# Editing a nanobody against a Shewanella cyclic diguanosine monophosphate-binding protein

The target is a cyclic diguanosine monophosphate-binding protein from Shewanella, possibly a single domain of it. The site spans strands, loops and helices, mixing acidic side chains with hydrophobic patches.

Target sequence: MKDKALVIDERRHFSRILFAASASIHQGENQWQTTILDLSLNGALVEEPVRFSHTGEPITLSFTLQGSDIELQMETELVHQRNHQLGLKCNIIDVDSISHLKRIVELNLGDASILNRELALFVEKHHSAD

Starting nanobody (VHH): QVQLVESGGGLVQPGGSLRLSCAASGFSISGYAKGWYRQAPGKQRELVARFSTLGLINYADSVKGRFTISGDNAKNTVYLQMNSLKPEDTAVYYCNAQERPIDFSYPAPQYWGQGTQVTVSS

The predicted pose of the binder on its target:
């Protein structure tokens, strides 16, 4: 199954939860539009926005489920910035957002061993943050 | 050795079609994000089409509806079908692959091909 496109076509069967690759990031009073390049339970890779300037404050990543008004948010830490890409590590995510994100990853990844490694790290990080 | 080798570029008339191929060696492309960027003379390299490791497809606005990215994991290859080509599509097209990091604590390694020239001209 190489065709894992996240596009909804009214004439097709829907086998995956879709989300919009268009996203926004928010840091302090600043907001930028971006594109999600990749996504995991523990963070995201996004395109560096035009005129992005990092202040060291947390970055909130927001994006929506395709075909709905449901918005997912994660509070992240910028962990790398290179090649016009931002690596965002998830530090805080609410219960609804993580539930949707887990479903997105499960449906699109197709390899339980990879998902299990992501889940283990997610659980470890949030327990150690007591 | 990780290598990406593009092929399928060439000269084509406006309205024509080309299919680019990117063959990967030294790793399995199925576990990677992969796709195509392009660079026209005097311009910055820009995204054309890309699969994330989750299969999310991103297209540049300028190519939506005309270009289609696909892949064949058994052949360790990713393709770009380019239809309704325009002179503006003239560029060197580069294949890219990037590892899926578990938590993005480190930059995921990226790999680039050498590029293949696409020229759209009457």
């Amino acid at each position: 199954m190489k065709d894992k496109a996240l596009v909804i076509d009214e004439r097709r069967h829907f086998s995956r939860i879709l989300f919009a690759a268009s996203a926004s990031i928010h840091q302090g009073e600043n907001q930028w539009q971006t594109t999600i390049l990749d996504l995991s339970l523990n963070g995201a890779l996004v395109e560096e926005p035009v005129r992005f300037s990092h202040t060291g404050e947390p970055i909130t990543l927001s994006f929506t489920l395709q075909g709905s008004d449901i918005e997912l948010q994660m509070e992240t830490e910028l962990v790398h910035q290179r090649n016009h890409q931002l690596g965002l590590k998830c530090n805080i995510i609410d219960v609804d957002s993580i539930s949707h994100l887990k479903r997105i990853v499960e449906l699109n990844l197709g390899d339980a061993s990879i998902l299990n490694r992501e889940l283990a790290l997610f659980v470890e990080k949030h327990h150690s943050a007591d | 050795q990780v290598q990406l080798v593009e092929s399928g570029g060439g000269l084509v008339q406006p309205g024509g079609s080309l299919r680019l191929s990117c063959a990967a060696s030294g790793f399995s492309i199925s576990g990677y994000a992969k796709g195509w960027y392009r660079q026209a003379p005097g311009k910055q390299r820009e995204l054309v089409a890309r699969f994330s490791t989750l299969g999310l497809i991103n297209y540049a606005d300028s190519v939506k509806g005309r270009f289609t990215i696909s892949g064949d994991n058994a052949k360790n290859t990713v393709y770009l079908q380019m239809n309704s080509l325009k002179p503006e599509d003239t560029a060197v097209y580069y294949c890219n692959a990037q590892e899926r990091p578990i938590d993005f604590s480190y930059p995921a390694p990226q790999y680039w091909g050498q590029g293949t020239q696409v020229t759209v001209s009457s």

All structures here are computed models of the complex, and the binding outcomes are predictions drawn from them, not measurements. Numbering is sequential along each chain, with no antibody scheme applied.

The starting binder meets the target through its CDR2 and CDR3 loops, which converge around target Asp38. Each trial edits the best design so far, called the reference, and is compared with it.

Trial 1. Histidine in place of Thr53 and tyrosine in place of Leu54, both in CDR2, are predicted to be damaging. In the reference, Thr53 hydrogen-bonds to target Asp38 through both backbone and side chain, while Leu54 rests against target Leu39, Val105, Asn108 and Leu109. The variant cannot be placed reliably. Two rings may crowd this surface, but their separate effects are unknown.

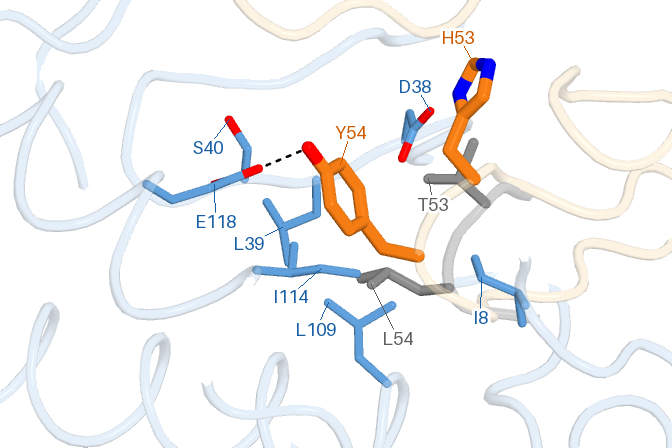
Histidine and tyrosine (orange) in place of binder Thr53 and Leu54 (gray), with target residues including Asp38, Leu39 and Leu109 (blue). The close-ups each come from a single predicted structure, whose polar contacts are dashed; the text follows the consensus of the predictions, so the two can differ.

Trial 2. With arginine in place of Thr53, predicted affinity decreases. A positive charge might seem a natural partner for target Asp38, yet no dependable binding geometry emerges. The short threonine probably sets its hydroxyl at a hydrogen-bonding distance that the long arginine cannot reproduce.

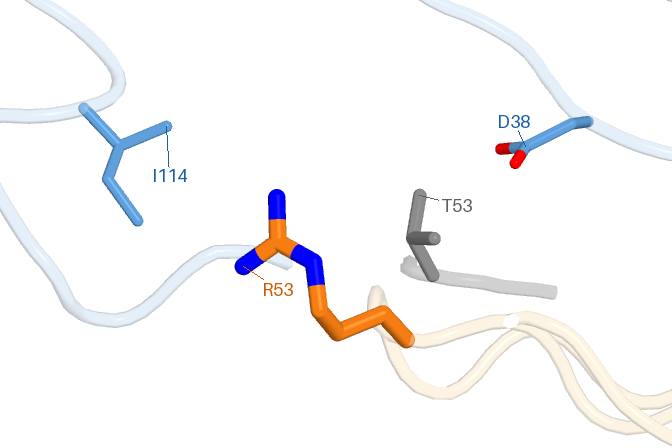
Arginine in place of binder Thr53, with target Asp38 and Ile114.

Trial 3. Aspartate in place of Leu54, together with glutamate in place of CDR3 Arg100, is predicted to be severely damaging. Arg100 forms salt bridges with target Asp38 and Glu118, hydrogen-bonds to the backbone of target Leu39 and lies against target Leu109. The variant's position is uncertain, but the edits would bring one negative charge to a largely hydrophobic patch and another to an acidic one.

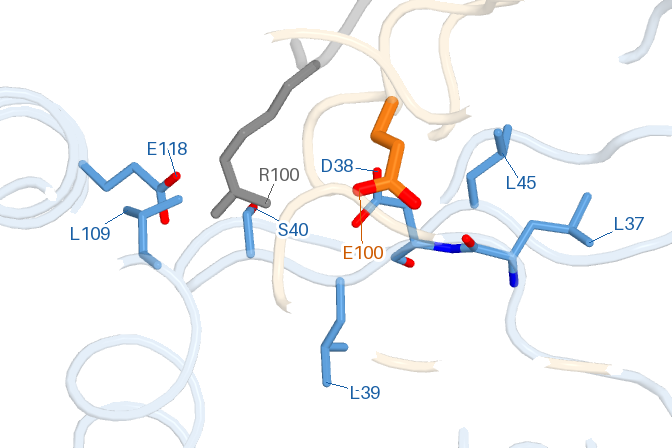
Glutamate in place of binder Arg100, overlaid on the reference pose, with target Asp38, Leu39 and Glu118.

Trial 4. The binder takes glutamine in place of Asn58 and glycine in place of Asp103, and predicted affinity decreases sharply. Asn58 in CDR2 only grazes the target around Ile36, whereas Asp103 in CDR3 leans on target Leu121. The new contacts cannot be trusted. Glycine may loosen the loop and glutamine may be too long, but the trial does not distinguish these possibilities.

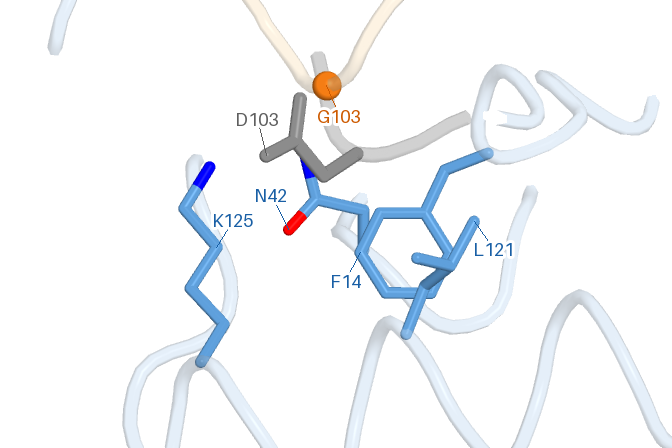
Glycine in place of binder Asp103, with target Asn42, Leu121 and Lys125.

Trial 5. Phenylalanine in place of Ala33, in CDR1, is predicted to be damaging. The alanine makes only marginal contact with target Asp38, and the variant has no convincing docked arrangement. Light contact need not mean spare room: a ring here may disturb the binder loops gathered around that aspartate.

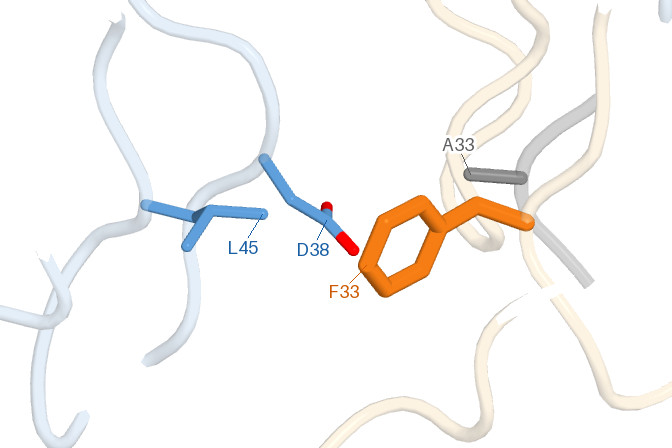
Phenylalanine in place of binder Ala33, with target Asp38 and Leu45.

Trial 6. Glutamate in place of Arg100, now alone, decreases predicted affinity. Although the modelled complex is unreliable, the likely cause is that repulsion replaces the salt bridges to target Asp38 and Glu118. The loss is smaller than in trial 3, suggesting that aspartate at binder position 54 adds harm there.

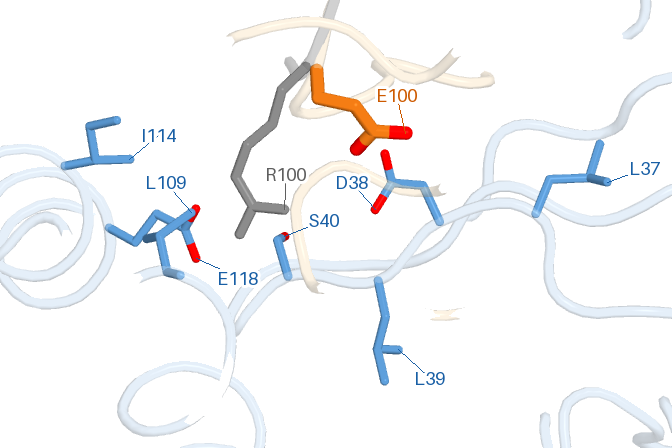
Glutamate in place of binder Arg100, overlaid on the reference pose, with target Asp38, Leu109 and Glu118.

Trial 7. Isoleucine in place of Ala33 and histidine in place of Ser52 are predicted to be damaging as a pair. Ser52 in CDR2 sits against target Asp38, which Ala33 just reaches. Both edits add bulk, so crowding is plausible, though the variant's placement is too doubtful to confirm it.

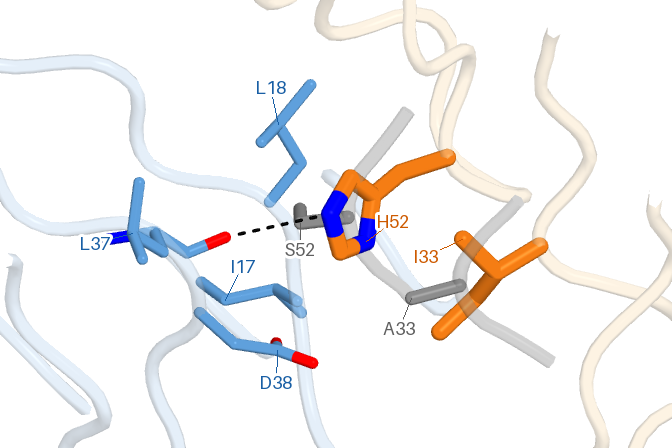
Isoleucine and histidine in place of binder Ala33 and Ser52, with target Leu37 and Asp38.

Trial 8. With leucine in place of Asp103, predicted affinity decreases. The aspartate touches target Leu121, so a hydrophobic replacement looks reasonable, but the variant finds no well-defined pose. The contacts do not explain this; the aspartate's charge or its influence on loop shape may matter.

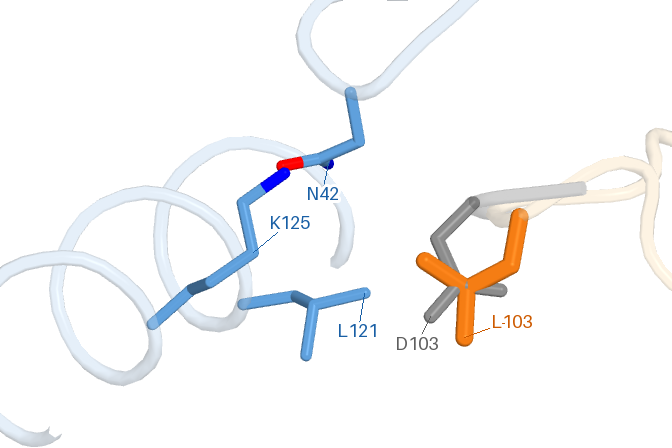
Leucine in place of binder Asp103, with target Asn42, Leu121 and Lys125.

Trial 9. Leucine in place of Tyr106, in CDR3, is predicted to be tolerated, with essentially no change. Either side chain merely brushes target His80, so the aromatic ring appears to contribute little to the interface. The edit is not carried forward.

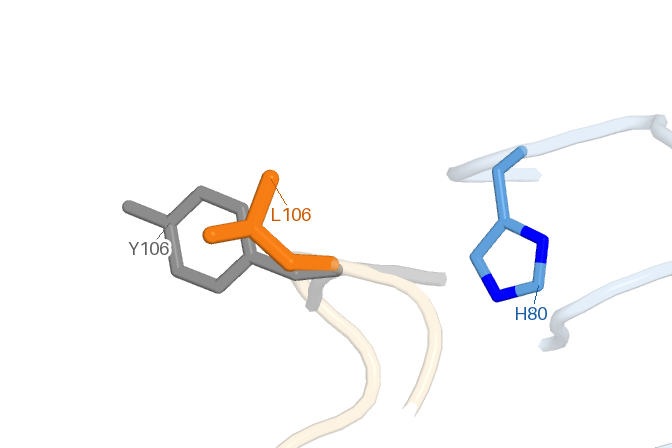
Leucine in place of binder Tyr106, with target His80.

Trial 10. Combining valine in place of Ser52 with threonine in place of Gln110 is predicted to be damaging. Ser52 contacts target Asp38, while Gln110 in CDR3 scarcely reaches target Asn83. Valine would put a purely nonpolar side chain beside a carboxylate, a possible cause, but the edits are not separated and the new geometry is unresolved.

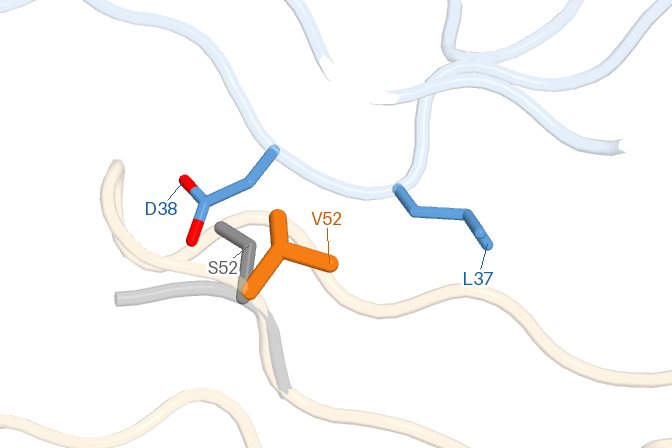
Valine in place of binder Ser52, overlaid on the reference pose, with target Leu37 and Asp38.

Trial 11. Serine in place of Tyr106 leaves predicted affinity about level. Like tyrosine and leucine, serine has only a glancing contact with target His80. Aromatic, aliphatic and small polar residues thus behave alike at this apparently peripheral position. The reference keeps its tyrosine.

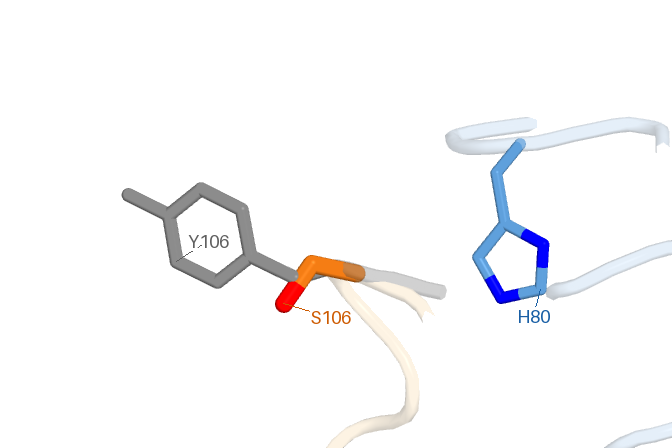
Serine in place of binder Tyr106, with target His80.

Trial 12. CDR3 receives histidine in place of Asp103 and serine in place of Pro107, and predicted affinity decreases. The original residues meet target Leu121 and His80, respectively; where their replacements sit is unclear. Losing the charge, the proline's rigidity or both could be responsible. The starting design is still the reference.

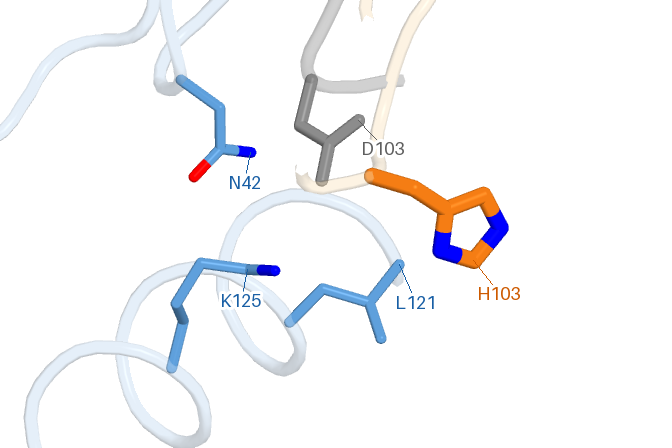
Histidine in place of binder Asp103, with target Asn42, Leu121 and Lys125.

Trial 13. Asparagine in place of Ser105, in CDR3, is predicted to be strongly advantageous, and this variant becomes the reference. Serine skims target Val79 and Lys89, and asparagine skims target Lys89 and Lys125, so direct contacts do not account for the gain. Elsewhere, binder Asn58 gains a hydrogen bond to the backbone of target Ile36. Binder Pro101 settles against target Asp38 and takes over from binder Ile102 in making a backbone hydrogen bond to target Ser40, while binder Phe104 loses its packing with target Leu45. The edit may work by subtly reseating the loops.

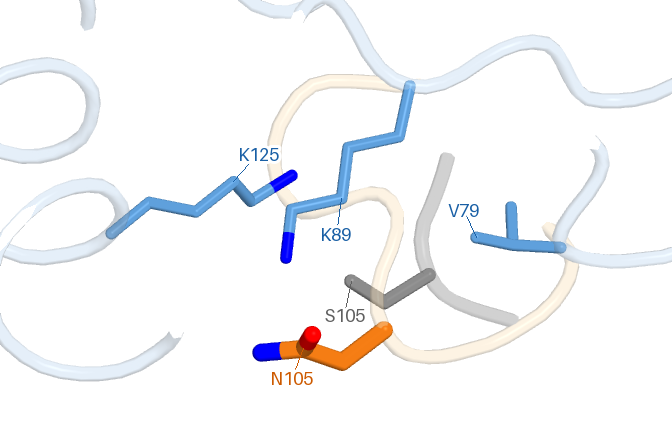
Asparagine in place of binder Ser105, with target Val79, Lys89 and Lys125.

Trial 14. With tyrosine in place of Arg50, in CDR2, predicted affinity decreases. Both side chains lie against target Leu37, but only arginine hydrogen-bonds to its backbone. Binder Asn105 gains a hydrogen bond to target Lys89, and binder Phe104 loses contact with target Gly87. Packing alone seems insufficient at position 50, where arginine offers a flexible donor for a backbone carbonyl.

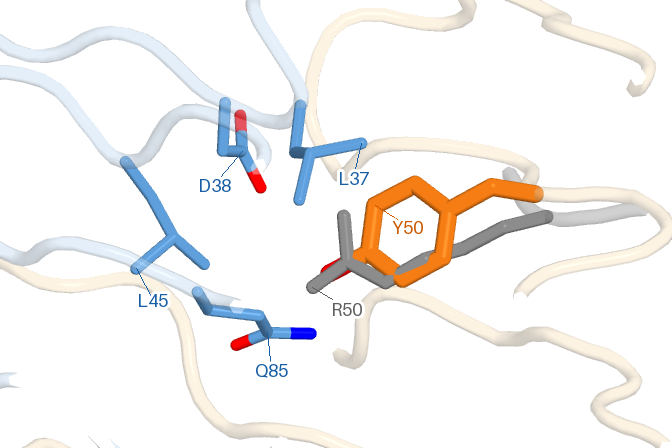
Tyrosine in place of binder Arg50, with target Leu37, Asp38 and Gln85.

Trial 15. Glycine in place of Ser52 and proline in place of Leu56, both in CDR2, are predicted to be highly damaging. Glycine keeps only faint contact with target Leu37 and Asp38. Proline retains the leucine's contact with target Phe19 but not with Ala21. Binder Leu54 now reaches target Phe19, and binder Gln98 loses its hydrogen bond to target Gln85. Thinner packing and altered backbone flexibility could both contribute.

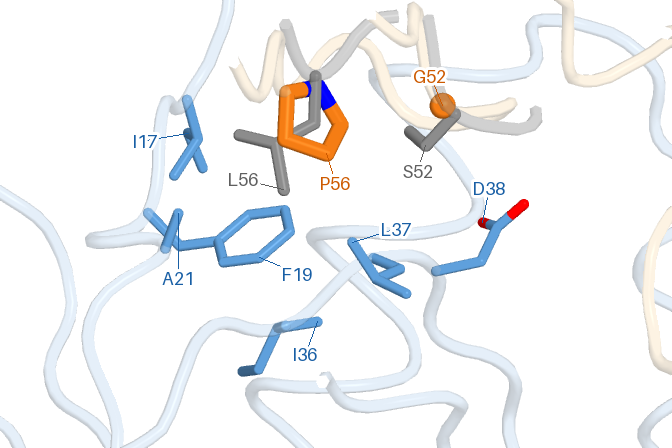
Glycine and proline in place of binder Ser52 and Leu56, with target Phe19, Ala21 and Asp38.

Trial 16. With asparagine in place of Arg50 and arginine in place of CDR3 Pro101, predicted affinity decreases steeply. No trustworthy complex results. Asparagine may be too short to reach the backbone of target Leu37, and removing the proline may unsettle the segment that meets target Asp38 and Ser40. Neither edit can be blamed individually.

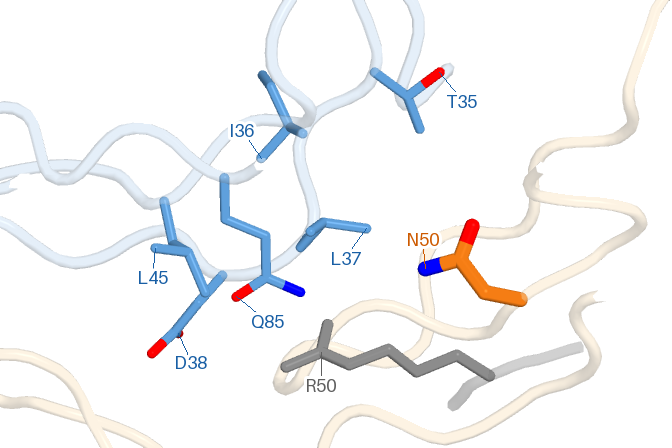
Asparagine in place of binder Arg50, with target Ile36, Leu37 and Asp38.

Trial 17. Threonine in place of Ser52 and isoleucine in place of Leu56 increase predicted affinity, and both join Asn105 in the reference. Thr52 keeps the contact with target Asp38 and adds target Leu37. Ile56 stays on target Phe19 and trades target Ala21 for Ala20 and Leu65. Neighbouring binder Ile57 now touches target Phe19 and forms backbone-to-backbone hydrogen bonds with target Leu18 and Ala20, although binder Pro101 loses its bond to target Ser40. Both new residues are beta-branched and may favor an extended backbone suited to this strand-like pairing, but the credit belongs to the pair.

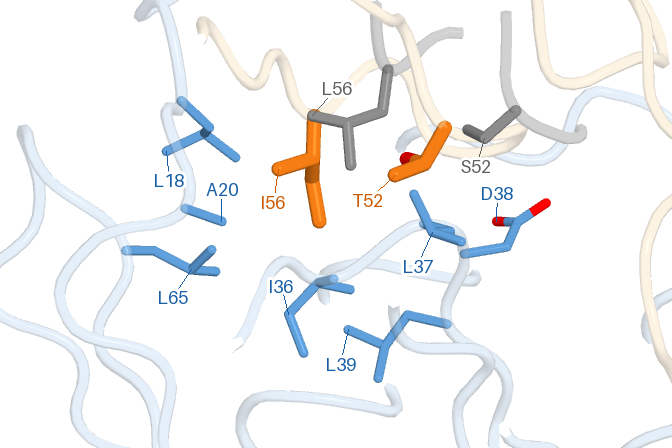
Threonine and isoleucine in place of binder Ser52 and Leu56, with target Ala20, Leu37, Asp38 and Leu65.

Trial 18. Glycine in place of Pro107 is predicted to be damaging. The proline ring rests on target His80 and Arg82, whereas glycine hardly reaches His80. Binder Ile102 also loses its backbone hydrogen bond to target Asn42 and its contact with target Ile114, suggesting that proline braces the wider CDR3 loop. The reference keeps Pro107.

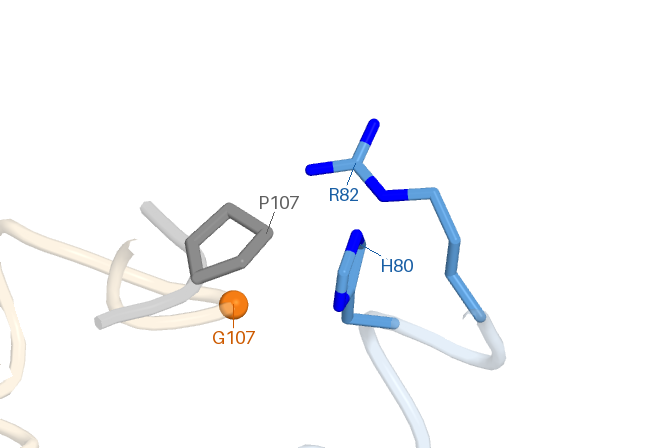
Glycine in place of binder Pro107, with target His80 and Arg82.

The best design overall comes from trial 17, with threonine in place of Ser52, isoleucine in place of Leu56 and asparagine in place of Ser105. Its predicted affinity is far above that of the start, and its interface is modelled with confidence.

Final nanobody: QVQLVESGGGLVQPGGSLRLSCAASGFSISGYAKGWYRQAPGKQRELVARFTTLGIINYADSVKGRFTISGDNAKNTVYLQMNSLKPEDTAVYYCNAQERPIDFNYPAPQYWGQGTQVTVSS

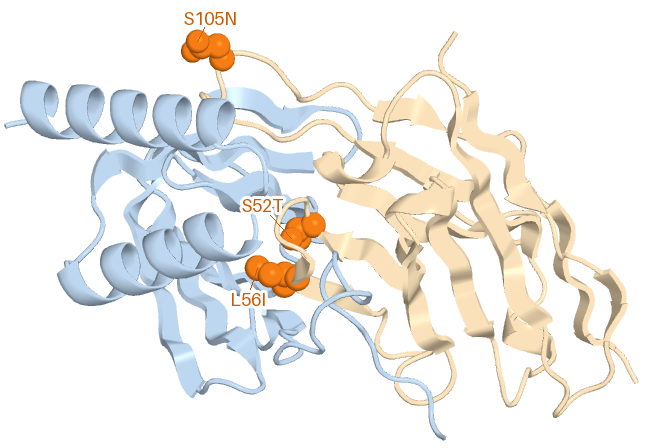
The whole final complex, with the target pale blue, the binder pale orange and binder Thr52, Ile56 and Asn105 as orange spheres.

The predictions favor a binder that surrounds target Asp38 with closely fitted polar groups: small hydroxyl-bearing residues at binder positions 52 and 53, and Arg100 bridging target Asp38 and Glu118. They also favor hydrogen bonds to the target's backbone, made by binder Arg50, Ile57 and Asn58. Aliphatic residues suit the flanking patches, with binder Leu54 on target Leu39 and Val105, and binder Ile56 on target Phe19 and Leu65.

In CDR3, the predictions favor proline at 107, asparagine at 105 and aspartate at 103, the last two for reasons their direct contacts leave open. Binder Pro101, Ile102 and Phe104 supply further packing, though none is tested alone, and position 106 accepts varied side chains. The changes to avoid, as modelled, are acidic residues at 100 and probably 54, bulky residues at 33 and 53, and glycine at 107. On the weaker evidence of paired edits, the same goes for histidine, valine or glycine at 52 and proline at 56.